# A nanobody against a cytochrome c domain

The starting design was a 121-residue nanobody modelled against a cytochrome c domain-containing protein from Myxococcota. All structures and binding effects were computed rather than measured.

Target: MPRFPLILLFSFFLGFGGCREKPWPEGPPQSQDEQLAESVWVSRCAECHGRTGRGDGPGAAALKQKPPDFSDPEWQRIEDDDAELEAVILLGGPPLGYSPEMPANPDLAKTPAVGPLLVKKIRSLERK

Starting binder: QVQLQESGGGLVQPGGSLRLSCAASGRISGIYSMSWFRQAPGKEREFVATARRNGDGKFYADSVQGRFTVSRDNAKNTVYLQMNSLKPEDTAVYYCAITERLPSSTVDLYWGQGTQVTVSS

Numbering runs sequentially along each chain, and residues belong to the binder unless marked as the target's.

The nanobody sat across two neighbouring surfaces. Arg52, Arg53 and Arg101 formed salt bridges with an acidic patch made of target Glu79, Asp81 and Glu84. Ser33, Thr50 and Thr99 hydrogen-bonded to the backbone of a nonpolar stretch around target Pro94 and Pro95. Each candidate was built on, and compared with, the best design so far, called the template.

## 1. Y32A+S33Y

The model predicted impaired binding for Y32A+S33Y, so the template stayed. Tyr32 had hydrogen-bonded to target Asp81 and rested against target Glu84 and Leu96, while Ser33 had bonded to the backbone of target Pro95. No reliable pose emerged. Alanine removed a ring and tyrosine may have crowded the target backbone, but the effects could not be separated.

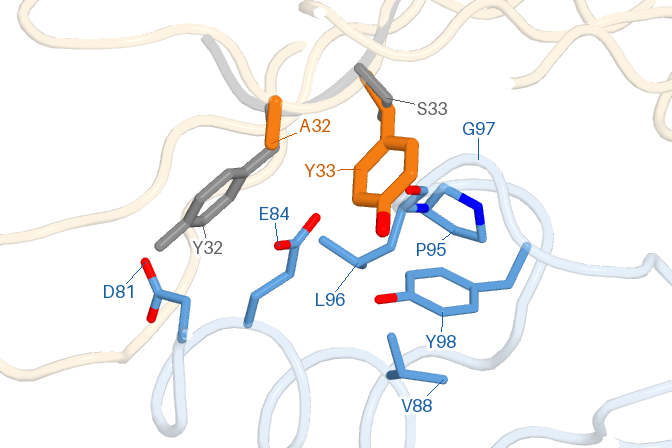
Y32A+S33Y overlaid on the template pose near target Asp81, Glu84 and Pro95, with old side chains gray, new ones orange and target residues blue. Here and below, any dashes link polar atoms that lie close in one sampled model; some don't hold up in repeat predictions, and the text doesn't count them.

## 2. S35E+R53Q

S35E+R53Q seemed to hurt predicted binding and was dropped. Ser35 had grazed target Pro94 and Pro95, and Arg53 had paired with target Glu84. The candidate's placement was uncertain, but both mutations made the binder more negative, plausibly a handicap beside an acidic patch.

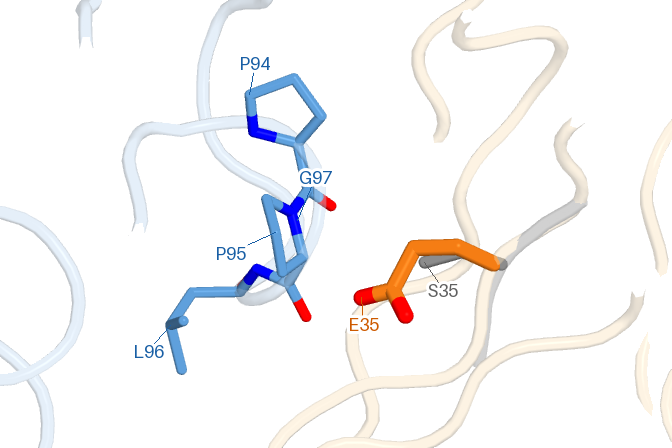
S35E overlaid on the template pose near target Pro94 and Pro95.

## 3. G57N+V107E

For G57N+V107E, predicted binding moved downward, and neither mutation was kept. Gly57 had brushed target Gly97, and Val107 had leaned on target Ala87. With no dependable new pose, one could only infer that a carboxylate might suit this nonpolar contact poorly.

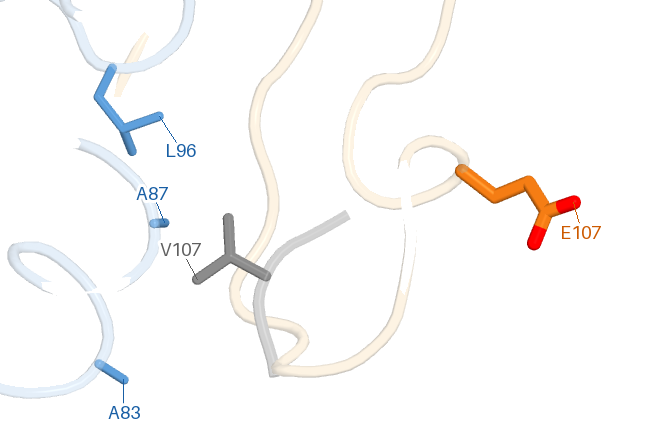
V107E overlaid on the template pose near target Ala83, Ala87 and Leu96.

## 4. S33F+S35L+R52H

The computed verdict on S33F+S35L+R52H was worsened binding, and the template stood. Arg52 had bridged target Glu79 and Glu84 and hydrogen-bonded to target Tyr98. Histidine, shorter and mostly neutral, probably could not do the same, and both serines near target Pro95 had become bulkier. The model offered no trustworthy geometry to check either idea.

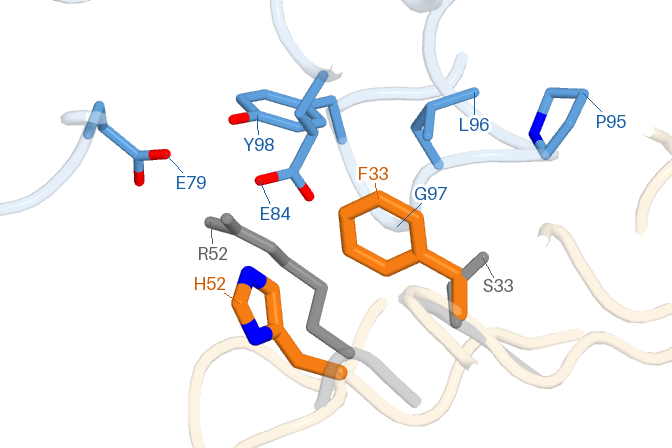
S33F+R52H overlaid on the template pose near target Glu79, Glu84 and Pro95.

## 5. Y32F+T50L+F59T

Y32F+T50L+F59T was expected to weaken the complex and was set aside. It removed the hydroxyls of Tyr32 and Thr50, residues that had bonded to target Asp81 and the target Pro94 backbone, respectively. It also removed the Phe59 ring that had covered target Gln65, Gly97 and Tyr98. The pose was unresolved, and no single loss could be blamed.

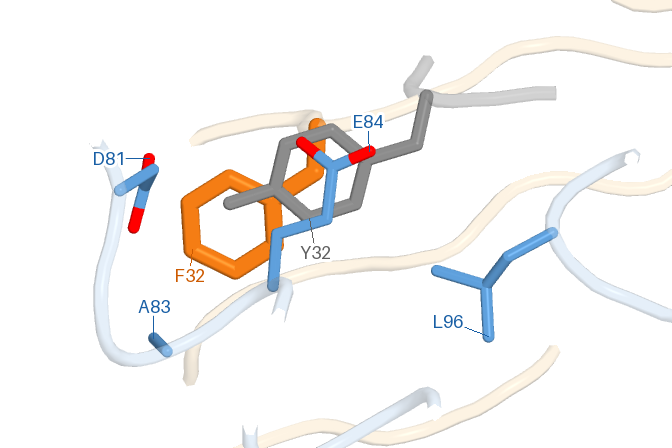
Y32F beside target Asp81, Ala83, Glu84 and Leu96.

## 6. Y32T+R52Y+S105A

Consider Y32T+R52Y+S105A, which worsened modelled binding and was discarded. Neutral tyrosine could not replace the Arg52 salt bridges, and threonine lacked the reach of Tyr32. Ser105 had only skimmed target Ala83, so its loss perhaps mattered less, though the new contacts could not be established.

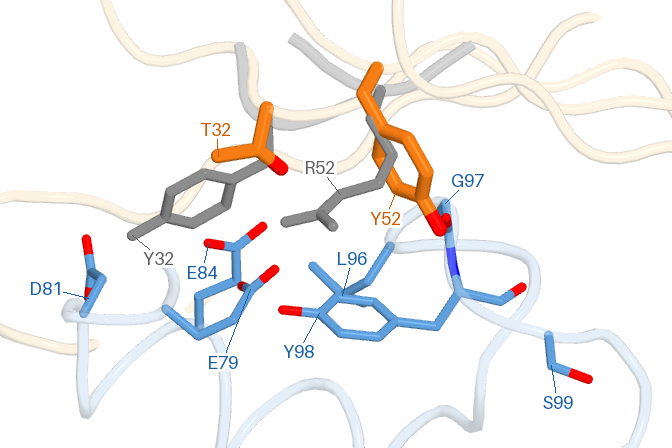
Y32T+R52Y overlaid on the template pose near target Glu79, Asp81, Glu84 and Tyr98.

## 7. V107L+L109I

For V107L+L109I, the model returned impaired binding, so the template remained. Val107 had contacted target Ala87, and Leu109 had lightly touched target Pro95. Both replacements were conservative, yet the candidate could not be placed reliably. The contacts did not explain this result.

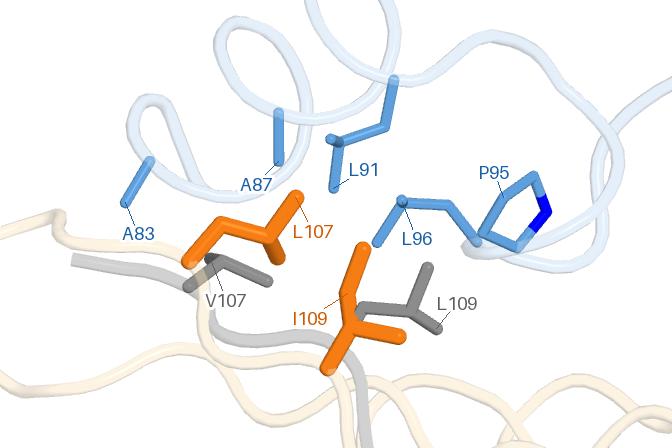
V107L+L109I overlaid on the template pose near target Ala87, Leu91 and Pro95.

## 8. S35G+R53P+R101T

S35G+R53P+R101T appeared to harm computed binding and was not retained. Ser35 had contributed little contact, but Arg53 and Arg101 had paired with target Glu84 and Asp81, respectively. Losing both charges was a plausible cause, and proline or glycine might also have disturbed the binder's backbone. The binding geometry remained uncertain.

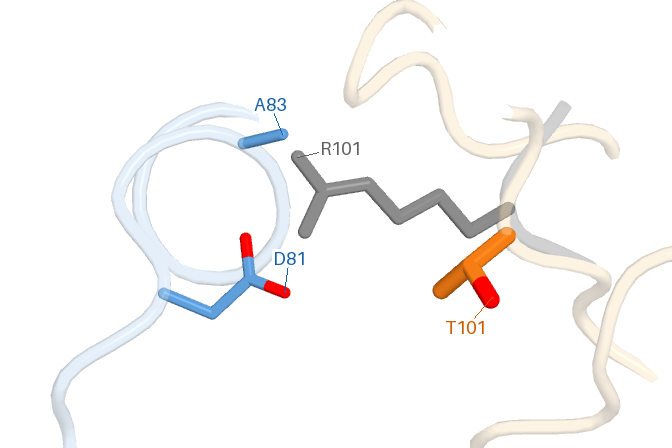
R101T overlaid on the template pose near target Asp81 and Ala83.

## 9. S29F+K58T+E100V

With S29F+K58T+E100V, predicted binding moved in no clear direction, and the template was kept. None of these positions made steady contact with the target before or after, which probably explained why such large chemical changes were tolerated.

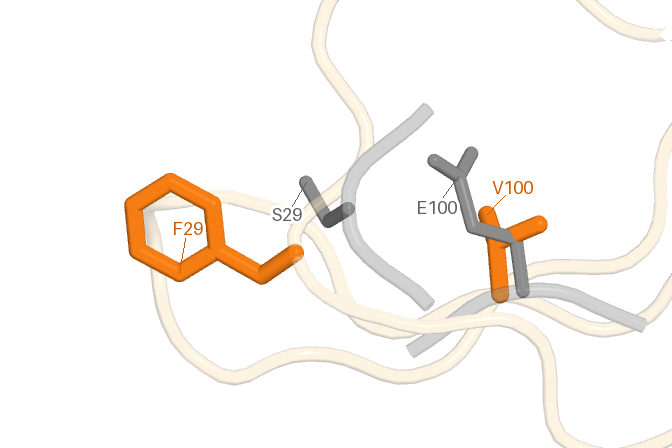
S29F+E100V, with no target residue near enough to be drawn.

## 10. Y32F+S33A+R101M

The verdict on Y32F+S33A+R101M was worse predicted binding, and the candidate was dropped. It gave up the Tyr32 hydrogen bond and the Arg101 salt bridge to target Asp81, along with the Ser33 bond to target Pro95. These polar losses may have added up, but no convincing pose was available to show it.

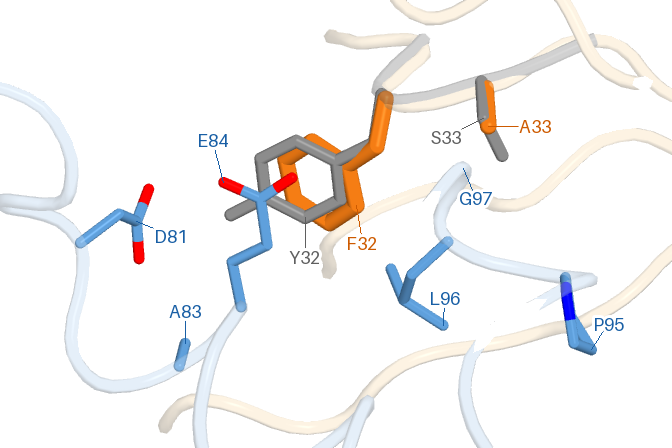
Y32F+S33A overlaid on the template pose near target Asp81, Glu84 and Pro95.

## 11. Y32L

Y32L was expected to strengthen the complex greatly, and it became the template. Leu32 gave up the tyrosine's contacts with target Asp81, Glu84 and Leu96 and settled against target Ala83. Elsewhere, Ser35 gained a hydrogen bond to the target Pro95 backbone, Thr50 switched its backbone bond from target Pro94 to Pro95, and Phe37 met target Pro94. Ser33 lost its packing against target Leu96, as did Thr50 against target Gly97.

This lone mutation earned the credit. A medium-sized aliphatic side chain apparently suited the target alanine and let the wider interface seat better. Alanine, phenylalanine and threonine had been tried here only alongside other mutations, so their own effects remained unknown.

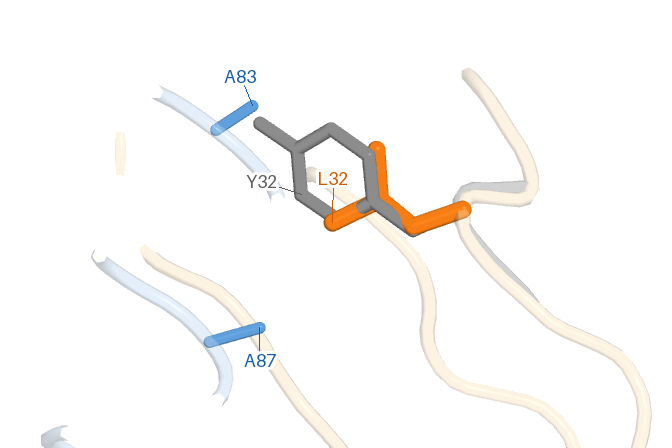
Y32L near target Ala83 and Ala87, with the previous binder overlaid on the candidate's pose.

## 12. S33Q+R52L+T106S

Consider S33Q+R52L+T106S, which made predicted binding far worse and was rejected. Leu52 still touched target Leu96 but lost the salt bridges to target Glu79 and Glu84. Gln33 lacked the serine's backbone bond, and position 106 stayed marginal. The pose shifted, breaking the bond from Ser35 to target Pro95. New nonpolar contacts, such as Phe37 with target Leu91, evidently did not compensate.

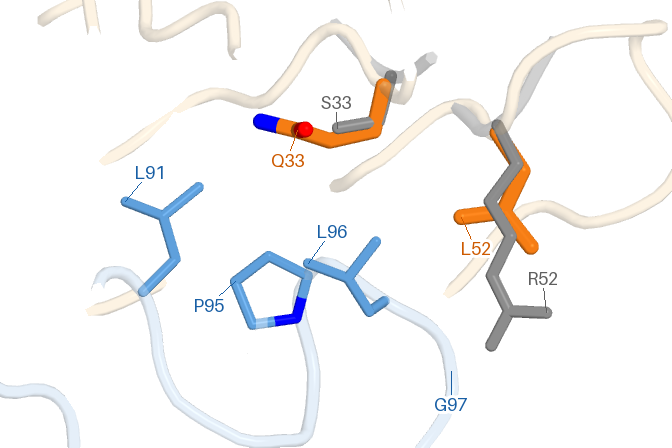
S33Q+R52L near target Leu91, Pro95 and Leu96, with the previous binder overlaid on the candidate's pose.

## 13. S33R

The model predicted severely impaired binding for S33R, so the Y32L template stayed. Ser33 had sat close enough to hydrogen-bond to the target Pro95 backbone, and with arginine no credible pose was found. Lack of room was a likely reason, consistent with the poorer candidates carrying tyrosine, phenylalanine or glutamine here.

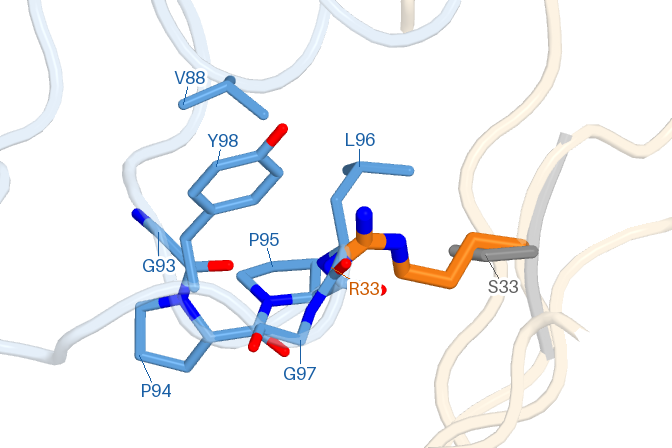
S33R overlaid on the template pose near target Pro94, Pro95 and Leu96.

## 14. T99A+V107F

T99A+V107F seemed to help predicted binding, and both mutations were carried forward. Phe107 kept the valine's contacts with target Ala87, Leu90 and Leu91 and extended to target Glu86. Thr99 had pressed against target Leu91 and Leu96, which Ala99 only brushed. The ring may have covered the target helix better while alanine made room, but neither was tested alone.

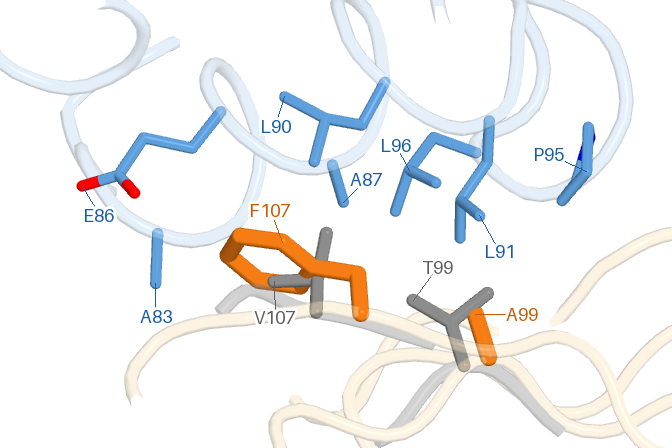
T99A+V107F beside target Glu86, Ala87, Leu90, Leu91 and Leu96.

## 15. G30D+S33A+G57R

For G30D+S33A+G57R, predicted binding moved upward, and all three entered the template. Gly57 had made no steady contact, whereas Arg57 formed a salt bridge with target Glu79. Ala33 surrendered the hydrogen bond to target Pro95 but stayed small, and position 30 had no lasting partner either way. The new charge pair was the likeliest contributor, although it was not isolated.

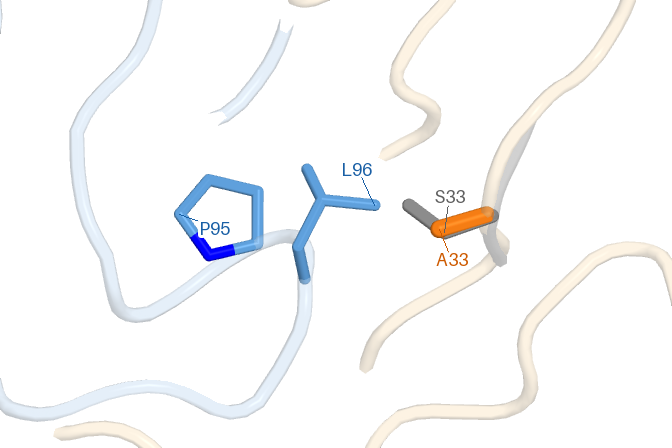
S33A beside target Pro95 and Leu96.

## 16. I28L+P103E+D108L

The computed verdict on I28L+P103E+D108L was roughly steady binding, so the template was unchanged. Positions 28 and 103 had no stable target contact in either design. Leu108, like the aspartate before it, merely grazed target Leu91, probably too lightly for its hydrophobicity to matter.

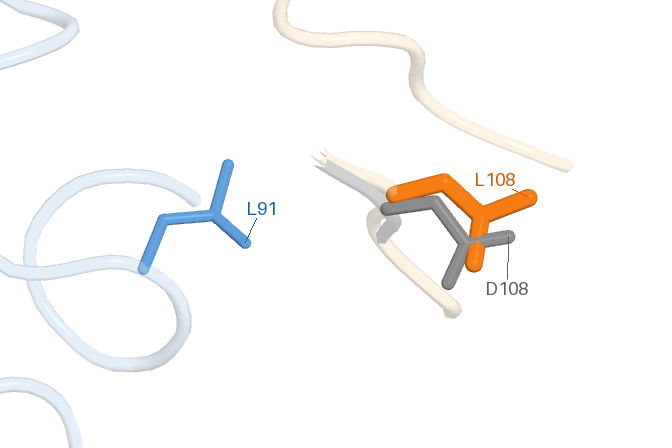
D108L beside target Leu91.

## What this target wants from a binder

The best design was candidate 15, which carried G30D+Y32L+S33A+G57R+T99A+V107F. Its predicted binding was far better than that of the start, and its interface was modelled with confidence.

Final binder: QVQLQESGGGLVQPGGSLRLSCAASGRISDILAMSWFRQAPGKEREFVATARRNGDRKFYADSVQGRFTVSRDNAKNTVYLQMNSLKPEDTAVYYCAIAERLPSSTFDLYWGQGTQVTVSS

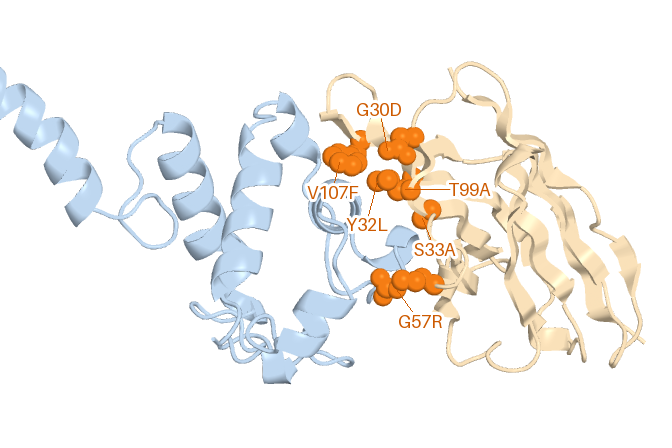
The final complex, with the target pale blue, the binder pale orange and side chains that differ from the start as orange spheres.

At the acidic patch, the predictions favored long, positive side chains: Arg52 for target Glu79 and Glu84, Arg53 for target Asp81, and Arg57 for target Glu79. Along the helix they favored hydrophobic cover, with Leu32 and Arg101 lying against target Ala83 and aromatic Phe107 across target Glu86, Ala87, Leu90 and Leu91.

Around target Pro94 to Gly97, they favored small hydroxyl residues, Ser35 and Thr50, to bond to the backbone, with nonpolar Phe37, Phe47, Phe59 and Leu109 packed alongside. Alanine sufficed at positions 33 and 99.

The predictions argued against bulk at position 33 and, from combined mutations only, against replacing Arg52 or Arg53 or placing an acid at 35 or 107. Mutations confined to positions with little or no target contact offered no predicted gain.